# Mutating a minibinder against HypA

The binder covered a surface of the hydrogenase maturation factor HypA, from Pseudomonadota, where a C-terminal strand lies beside the N-terminal helix and nearby loops. This surface offers backbone groups for strand pairing, along with hydrophobic side chains bordered by charged ones. All structures and binding outcomes described here were computed, and none was measured.

Target sequence: MSLTEGVVRILEDQAAEHGFTRVKTVWLEIGELSTVVPESMEFCFDAVARGNPLTEGAKLEIIRVPGTAWCMDCSKSVHVTSRVDLCPDCGGAKLAVTTGEEMRIKEMEVE

Starting binder, 74 residues: HRVNFEKNSKANQELLRLLKQELKERLKIYASGDEEKFKRKYGDDDYEKFKKIYRLVMKKQFKSYSELEAYLAQ

In the starting model, the binder's N-terminal strand paired with the target's strand at Met108 and Val110. Binder helix 1 lay against target Leu3, Ile10 and Met103, while helix 3 reached Thr35, Val37 and Val84. Each variant was made from, and compared with, the working design, meaning the best design up to that point.

## 1. N4R

Asn4, in the binder's strand, rested against target Glu107. Following N4R, the complex was predicted to be far more stable, and the mutation was carried forward. Arg4 only grazed Lys106 and Glu107, but the binder shifted, bringing its Val3 onto target His18 and Phe20 and its Leu15 onto Val7. This new seating probably mattered more than any contact made by the arginine.

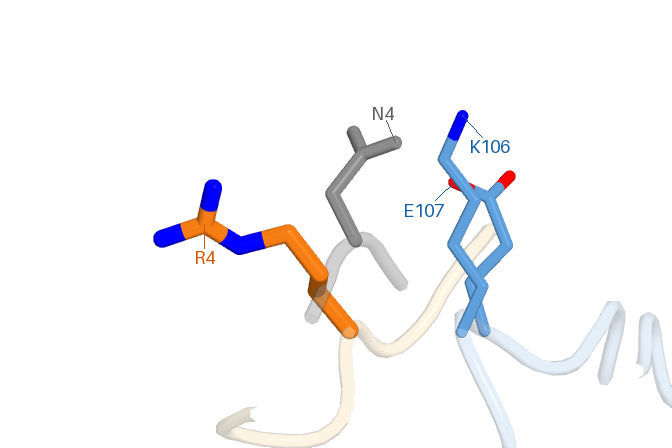
N4R beside target Lys106 and Glu107, with the old side chain in gray, the new one in orange and target residues in blue. Each close-up shows one of several predicted models, with close polar atoms joined by dashes; only those that persist from model to model count as bonds in the text.

## 2. E22K

Glu22, in binder helix 1, touched target Leu3, Cys44 and Val48. The model marked E22K as strongly affinity-lowering. Lys22 hydrogen-bonded to the Met1 backbone and met Ser2 and Leu3, but left Cys44 and Val48. The charge reversal may have unseated the binder, which lost its recently gained contacts with His18, Phe20 and Val7.

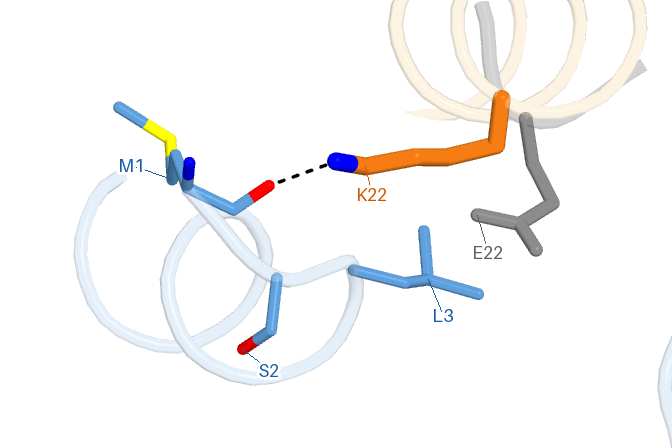
E22K near target Met1, Ser2 and Leu3, with the old binder laid onto the new pose.

## 3. F50I

Phe50, in binder helix 3, lay against target Phe43. The model suggested that F50I hindered recognition of HypA. Ile50 found no lasting partner, and the binder moved. A shorter, branched side chain probably could not replace the contact between aromatic rings.

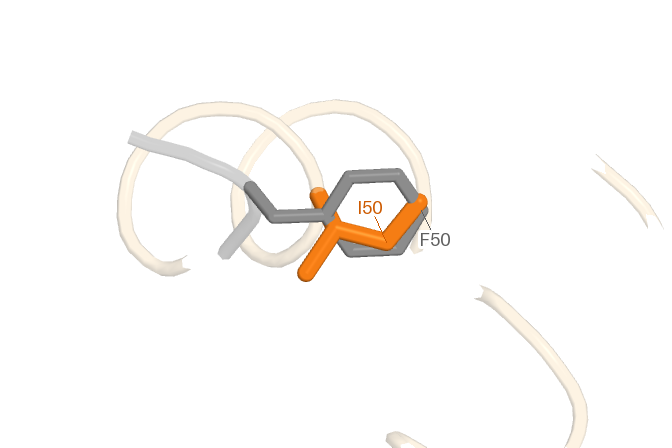
F50I, with the old binder laid onto the new pose and no target residue near enough to draw.

## 4. L56V

Further along helix 3, Leu56 contacted target Glu39. The L56V variant's predicted affinity sank far below that of the working design. In a shifted pose, Val56 met Arg83 and Val84 instead. Valine's shorter reach and weaker preference for helices could both have contributed.

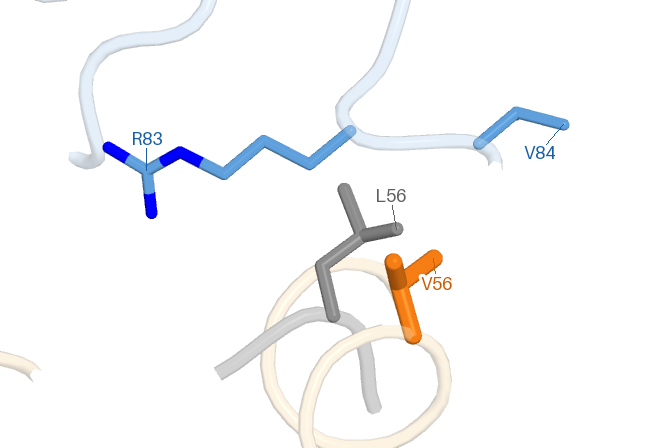
L56V near target Arg83 and Val84, with the old binder superimposed on the new pose.

## 5. K7W

Lys7, in the loop after the binder's strand, leaned on target Arg104. In the K7W variant, modelled recognition was much poorer. Trp7 kept Arg104 and added Glu102, but the binder slipped off His18, Phe20 and Val7. Accommodating the bulky ring may have cost more than the added contact returned.

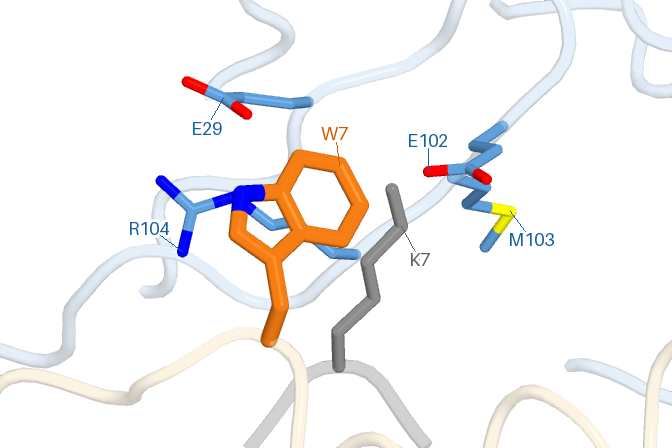
K7W with target Glu29, Glu102, Met103 and Arg104.

## 6. D46F

Binder Asp46, in helix 3, touched target Phe43 and formed a salt bridge with Arg50. With D46F applied, binding was predicted to go down sharply. Phe46 lay against Phe43, Ala47 and Arg50, while binder Asp45 took up a salt bridge to that arginine. Neither apparently made up for losing the original charge pair.

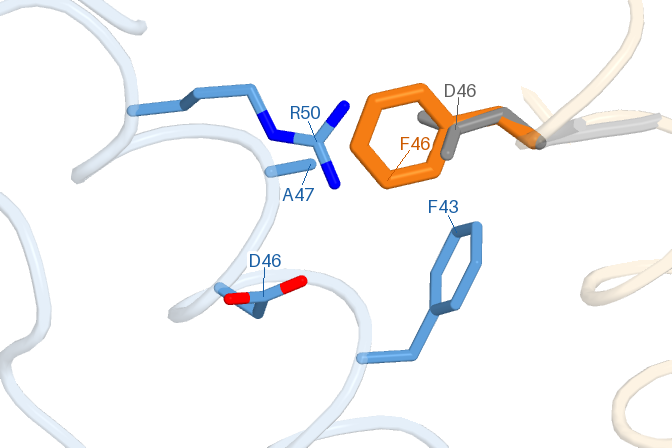
Binder mutation D46F with the target's Phe43, Asp46, Ala47 and Arg50.

## 7. L19V

Leu19, in binder helix 1, sat against target Cys44 and Phe45. Following L19V, the modelled complex was far less stable. Val19 kept both partners and added Met41, but binder Leu23 lost Met41 and binder Arg2 lost its salt bridge to Glu109. Valine probably filled this hydrophobic site less well and suited the helix less.

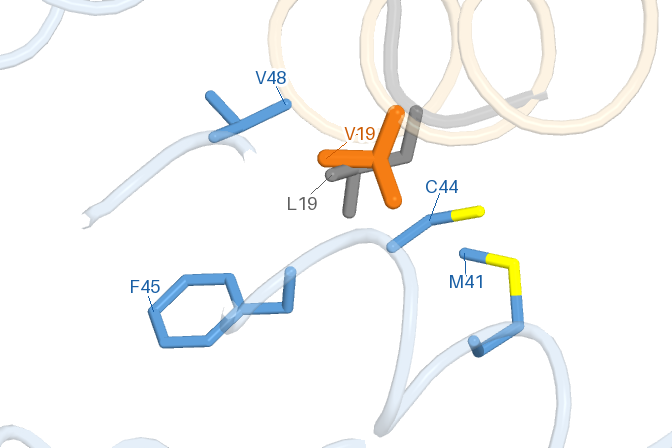
L19V among target Met41, Cys44, Phe45 and Val48.

## 8. F5V

Binder Phe5, just past the strand, contacted target Gln14 and the stretch from Ile105 to Met108. F5V was classed by the model as strongly affinity-lowering. Val5 kept a backbone hydrogen bond with Lys106 and added one to Arg104, but its packing shrank to Ile105 and the pose shifted. Valine seemed too short to span the target's strand and helix.

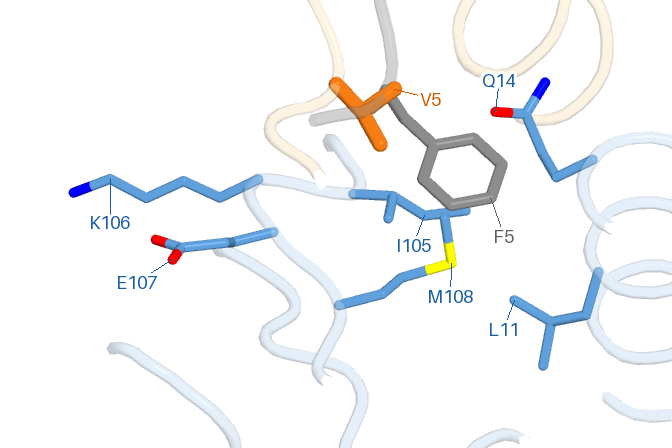
F5V with target Leu11, Gln14 and Ile105 through Met108.

## 9. R26L

Arg26, in binder helix 1, rested on target Phe43. The model suggested that R26L had little effect on recognition, and the working design kept arginine. Leu26 held the same contact, and binder Tyr42 gained one with Ala47. Nonpolar contact with the ring appeared sufficient here, without a positive charge.

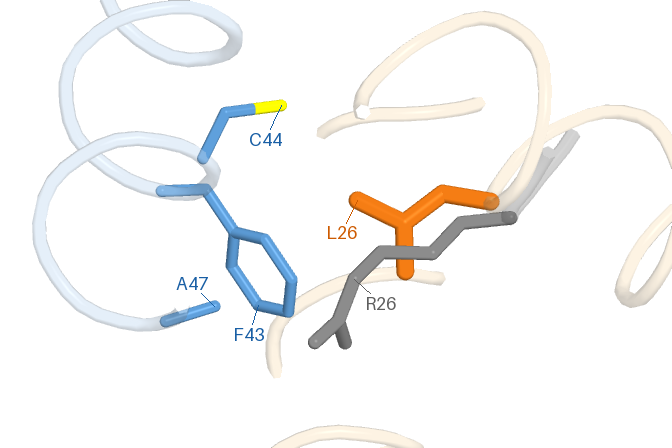
R26L beside target Phe43, Cys44 and Ala47.

## 10. R26K

The same Arg26, lying on target Phe43, was next changed to lysine. The R26K variant's computed affinity fell far below the working design's. The binder shifted, and Lys26 left Phe43 and only brushed Thr35. Keeping the charge was not enough, perhaps because lysine covers a ring less well than a flat guanidinium group or a branched leucine.

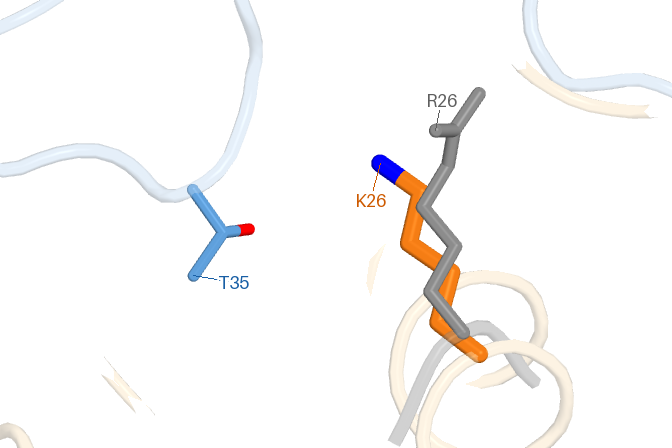
R26K near target Thr35, with the old binder laid onto the new pose.

## 11. Q61L

Gln61, in binder helix 3, skimmed the target loop of Thr35, Val36 and Val37. In the Q61L variant, predicted recognition was intact but no better, so the mutation was not kept. Leu61 settled against Thr35 and Val37, and binder Lys60 formed a salt bridge with Glu39, while Phe5 lost its packing against target Lys106. These changes may have cancelled out.

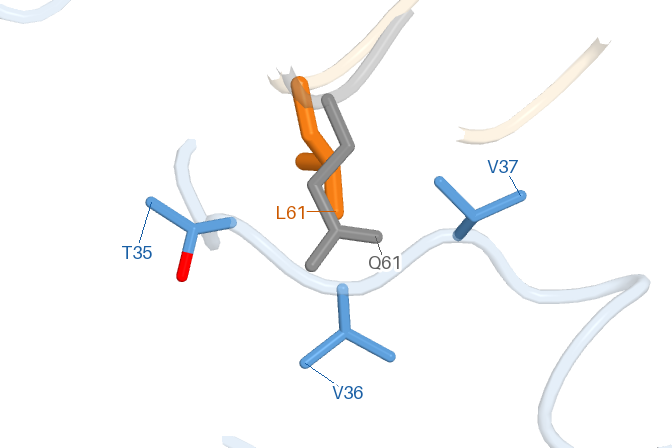
Q61L beside target Thr35, Val36 and Val37.

## 12. R4G

Binder Arg4 made only glancing contact with target Lys106 and Glu107. With R4G applied, binding was expected to drop steeply. Gly4 was similarly peripheral, yet the binder moved off His18, Phe20 and Val7. The local contacts did not explain this, though glycine's flexibility may have loosened the strand.

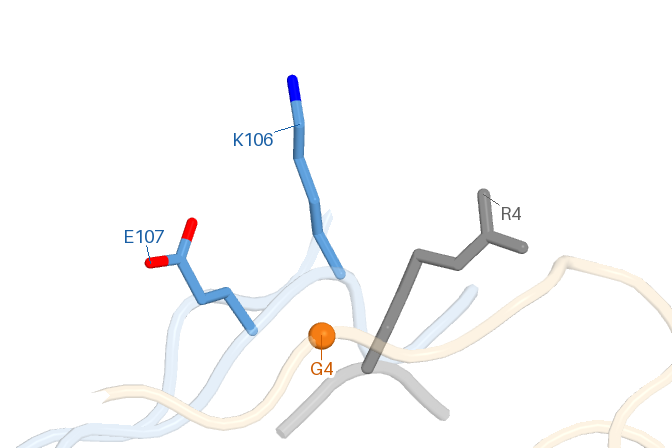
R4G beside target Lys106 and Glu107.

## 13. L19F

Binder Leu19, against target Cys44 and Phe45, was exchanged for phenylalanine. Following L19F, the complex was predicted to be less stable. Phe19 retained both partners and also reached Val7 and Val48. Since broader contact did not help, the site probably favored leucine's shape over a rigid ring.

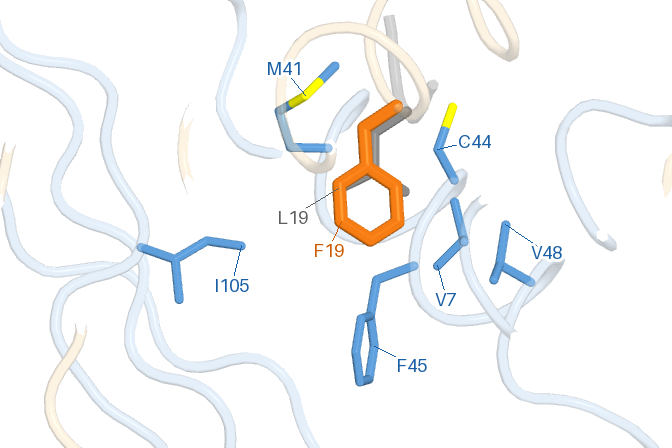
L19F among target Val7, Met41, Cys44, Phe45, Val48 and Ile105.

## 14. K20L

Lys20, in binder helix 1, touched target Met103. The model marked K20L as affinity-enhancing, and it joined N4R in the working design. Leu20 kept Met103 and added Met41. A nonpolar side chain likely suited these methionines better than a charged one, which is costly to withdraw from water.

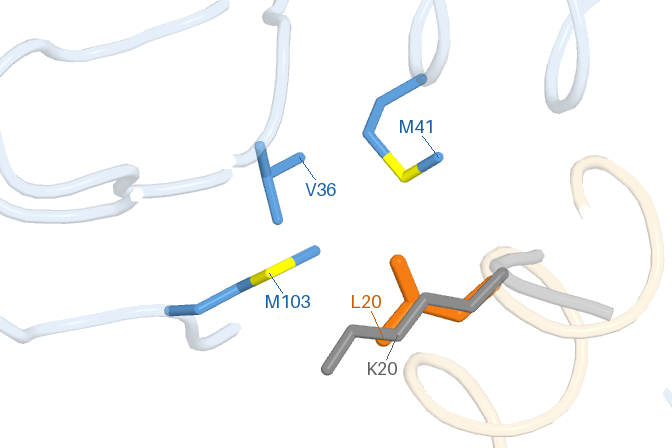
K20L with target Val36, Met41 and Met103.

## 15. Q61L

With Leu20 in place, binder Gln61 rested against target Thr35. The model suggested that Q61L now hindered recognition. Leu61 likewise touched only Thr35, and binder Arg4 came close to the like-charged target Lys106. Without the Val37 contact seen in variant 11, leucine may have had little to offer in return.

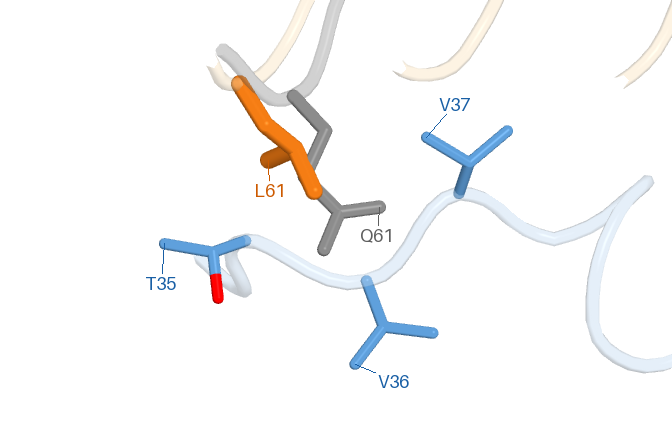
Q61L with target Thr35, Val36 and Val37.

## 16. L19W

Binder Leu19, still against target Cys44 and Phe45, was replaced by tryptophan. The L19W variant's predicted affinity sank far below the working design's. Trp19 left both partners for Leu3, Thr35, Val36 and Met103, hydrogen-bonding to Thr35. The pose shifted and binder Val3 lost His18 and Phe20, suggesting that the ring was too large for the original site.

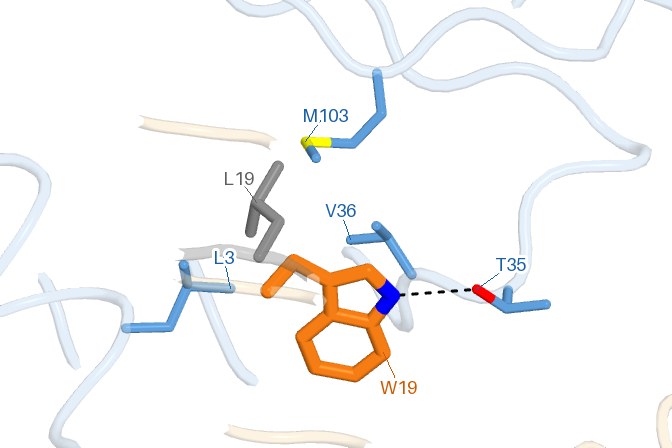
L19W with target Leu3, Thr35, Val36 and Met103, the old binder superimposed on the new pose.

## 17. F5M

Binder Phe5 now lay against target Gln14, Ile105 and Met108. In the F5M variant, modelled recognition was about unchanged, and phenylalanine stayed. Met5 touched Gln14, Ile105 and Lys106 and preserved the backbone pairing with Lys106. Unlike valine, methionine seemed long enough to bridge strand and helix.

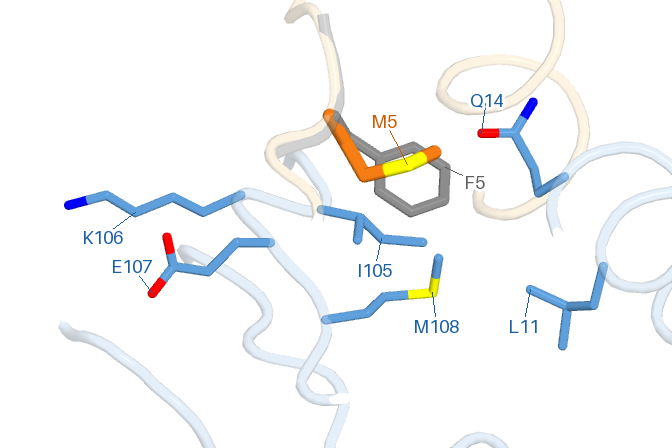
F5M with target Leu11, Gln14 and Ile105 through Met108.

## 18. R4N

Binder Arg4, still grazing target Lys106 and Glu107, was returned to asparagine. With R4N applied, binding was predicted to stay about flat, and arginine was retained. Asn4 made the same faint contacts and the pose held, in contrast to the large difference in variant 1. Leu20 may have secured the seating enough to make arginine dispensable.

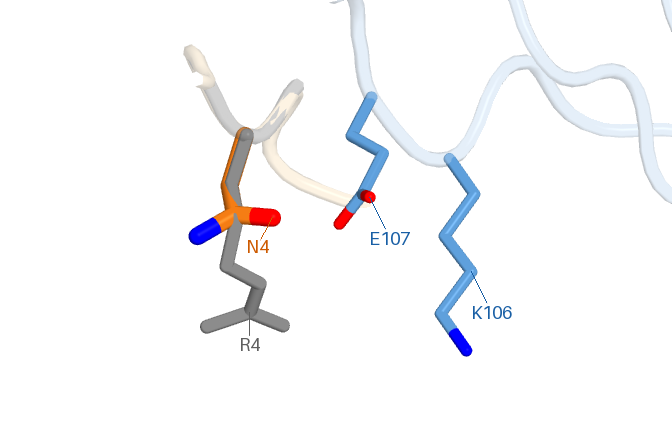
R4N beside target Lys106 and Glu107.

## 19. R4H

Histidine was also tried in place of binder Arg4, at the fringe of target Lys106 and Glu107. Following R4H, the modelled complex was about equally stable, and the working design was unchanged. His4 stayed peripheral, while binder Val3 gained contact with Val110, and Phe5 with Arg104 and Glu107. In this background, the position appeared to accept varied polar side chains.

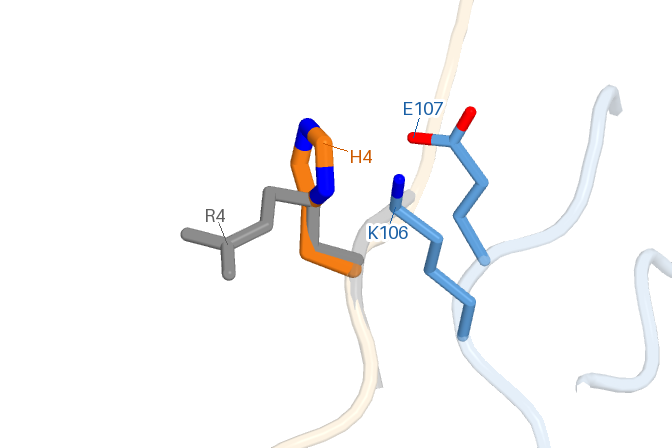
R4H beside target Lys106 and Glu107.

## The resulting design

The best design overall was N4R+K20L. It was predicted to bind far better than the starting binder, and its interface was modelled with confidence.

Final sequence: HRVRFEKNSKANQELLRLLLQELKERLKIYASGDEEKFKRKYGDDDYEKFKKIYRLVMKKQFKSYSELEAYLAQ

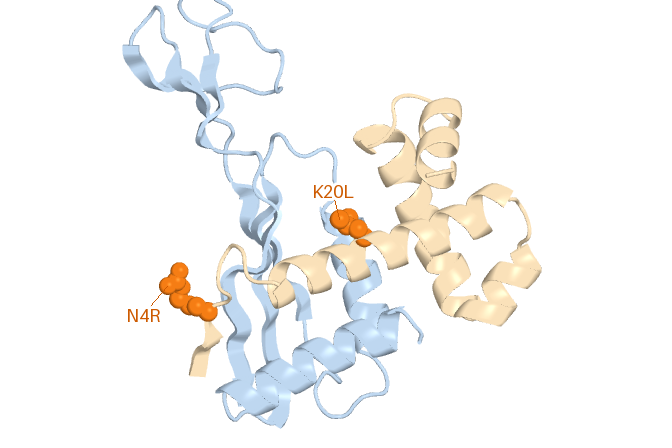
The whole final complex, with the target in pale blue, the binder in pale orange and the side chains changed by N4R+K20L as orange spheres.

## What HypA wants from a binder

The predictions favored a binder strand paired with the target's C-terminal strand, with Arg2 bridging to target Glu107 and Glu109. Position 5 needed a long hydrophobic side chain, phenylalanine or methionine. The preferred seating placed binder Val3 on His18 and Phe20, and Leu15 on Val7. Every variant that shifted away from it fared worse.

Along helix 1, the models preferred Leu19 against target Cys44 and Phe45, Leu20 against Met41 and Met103, and glutamate over lysine at position 22. Target Phe43 was best covered by binder Phe50 together with arginine or leucine at 26. Helix 3 also did better with Asp46 paired to target Arg50 and Leu56 reaching Glu39.

The predictions argued against glycine at binder position 4, lysine at 26, and β-branched replacements at 5, 19, 50 and 56. Leucine at 61 was neutral at best. Aromatic rings introduced at 7, 19 and 46 touched more of the target yet lowered predicted binding, so matching each site's shape and polarity appeared to matter more than adding contacts.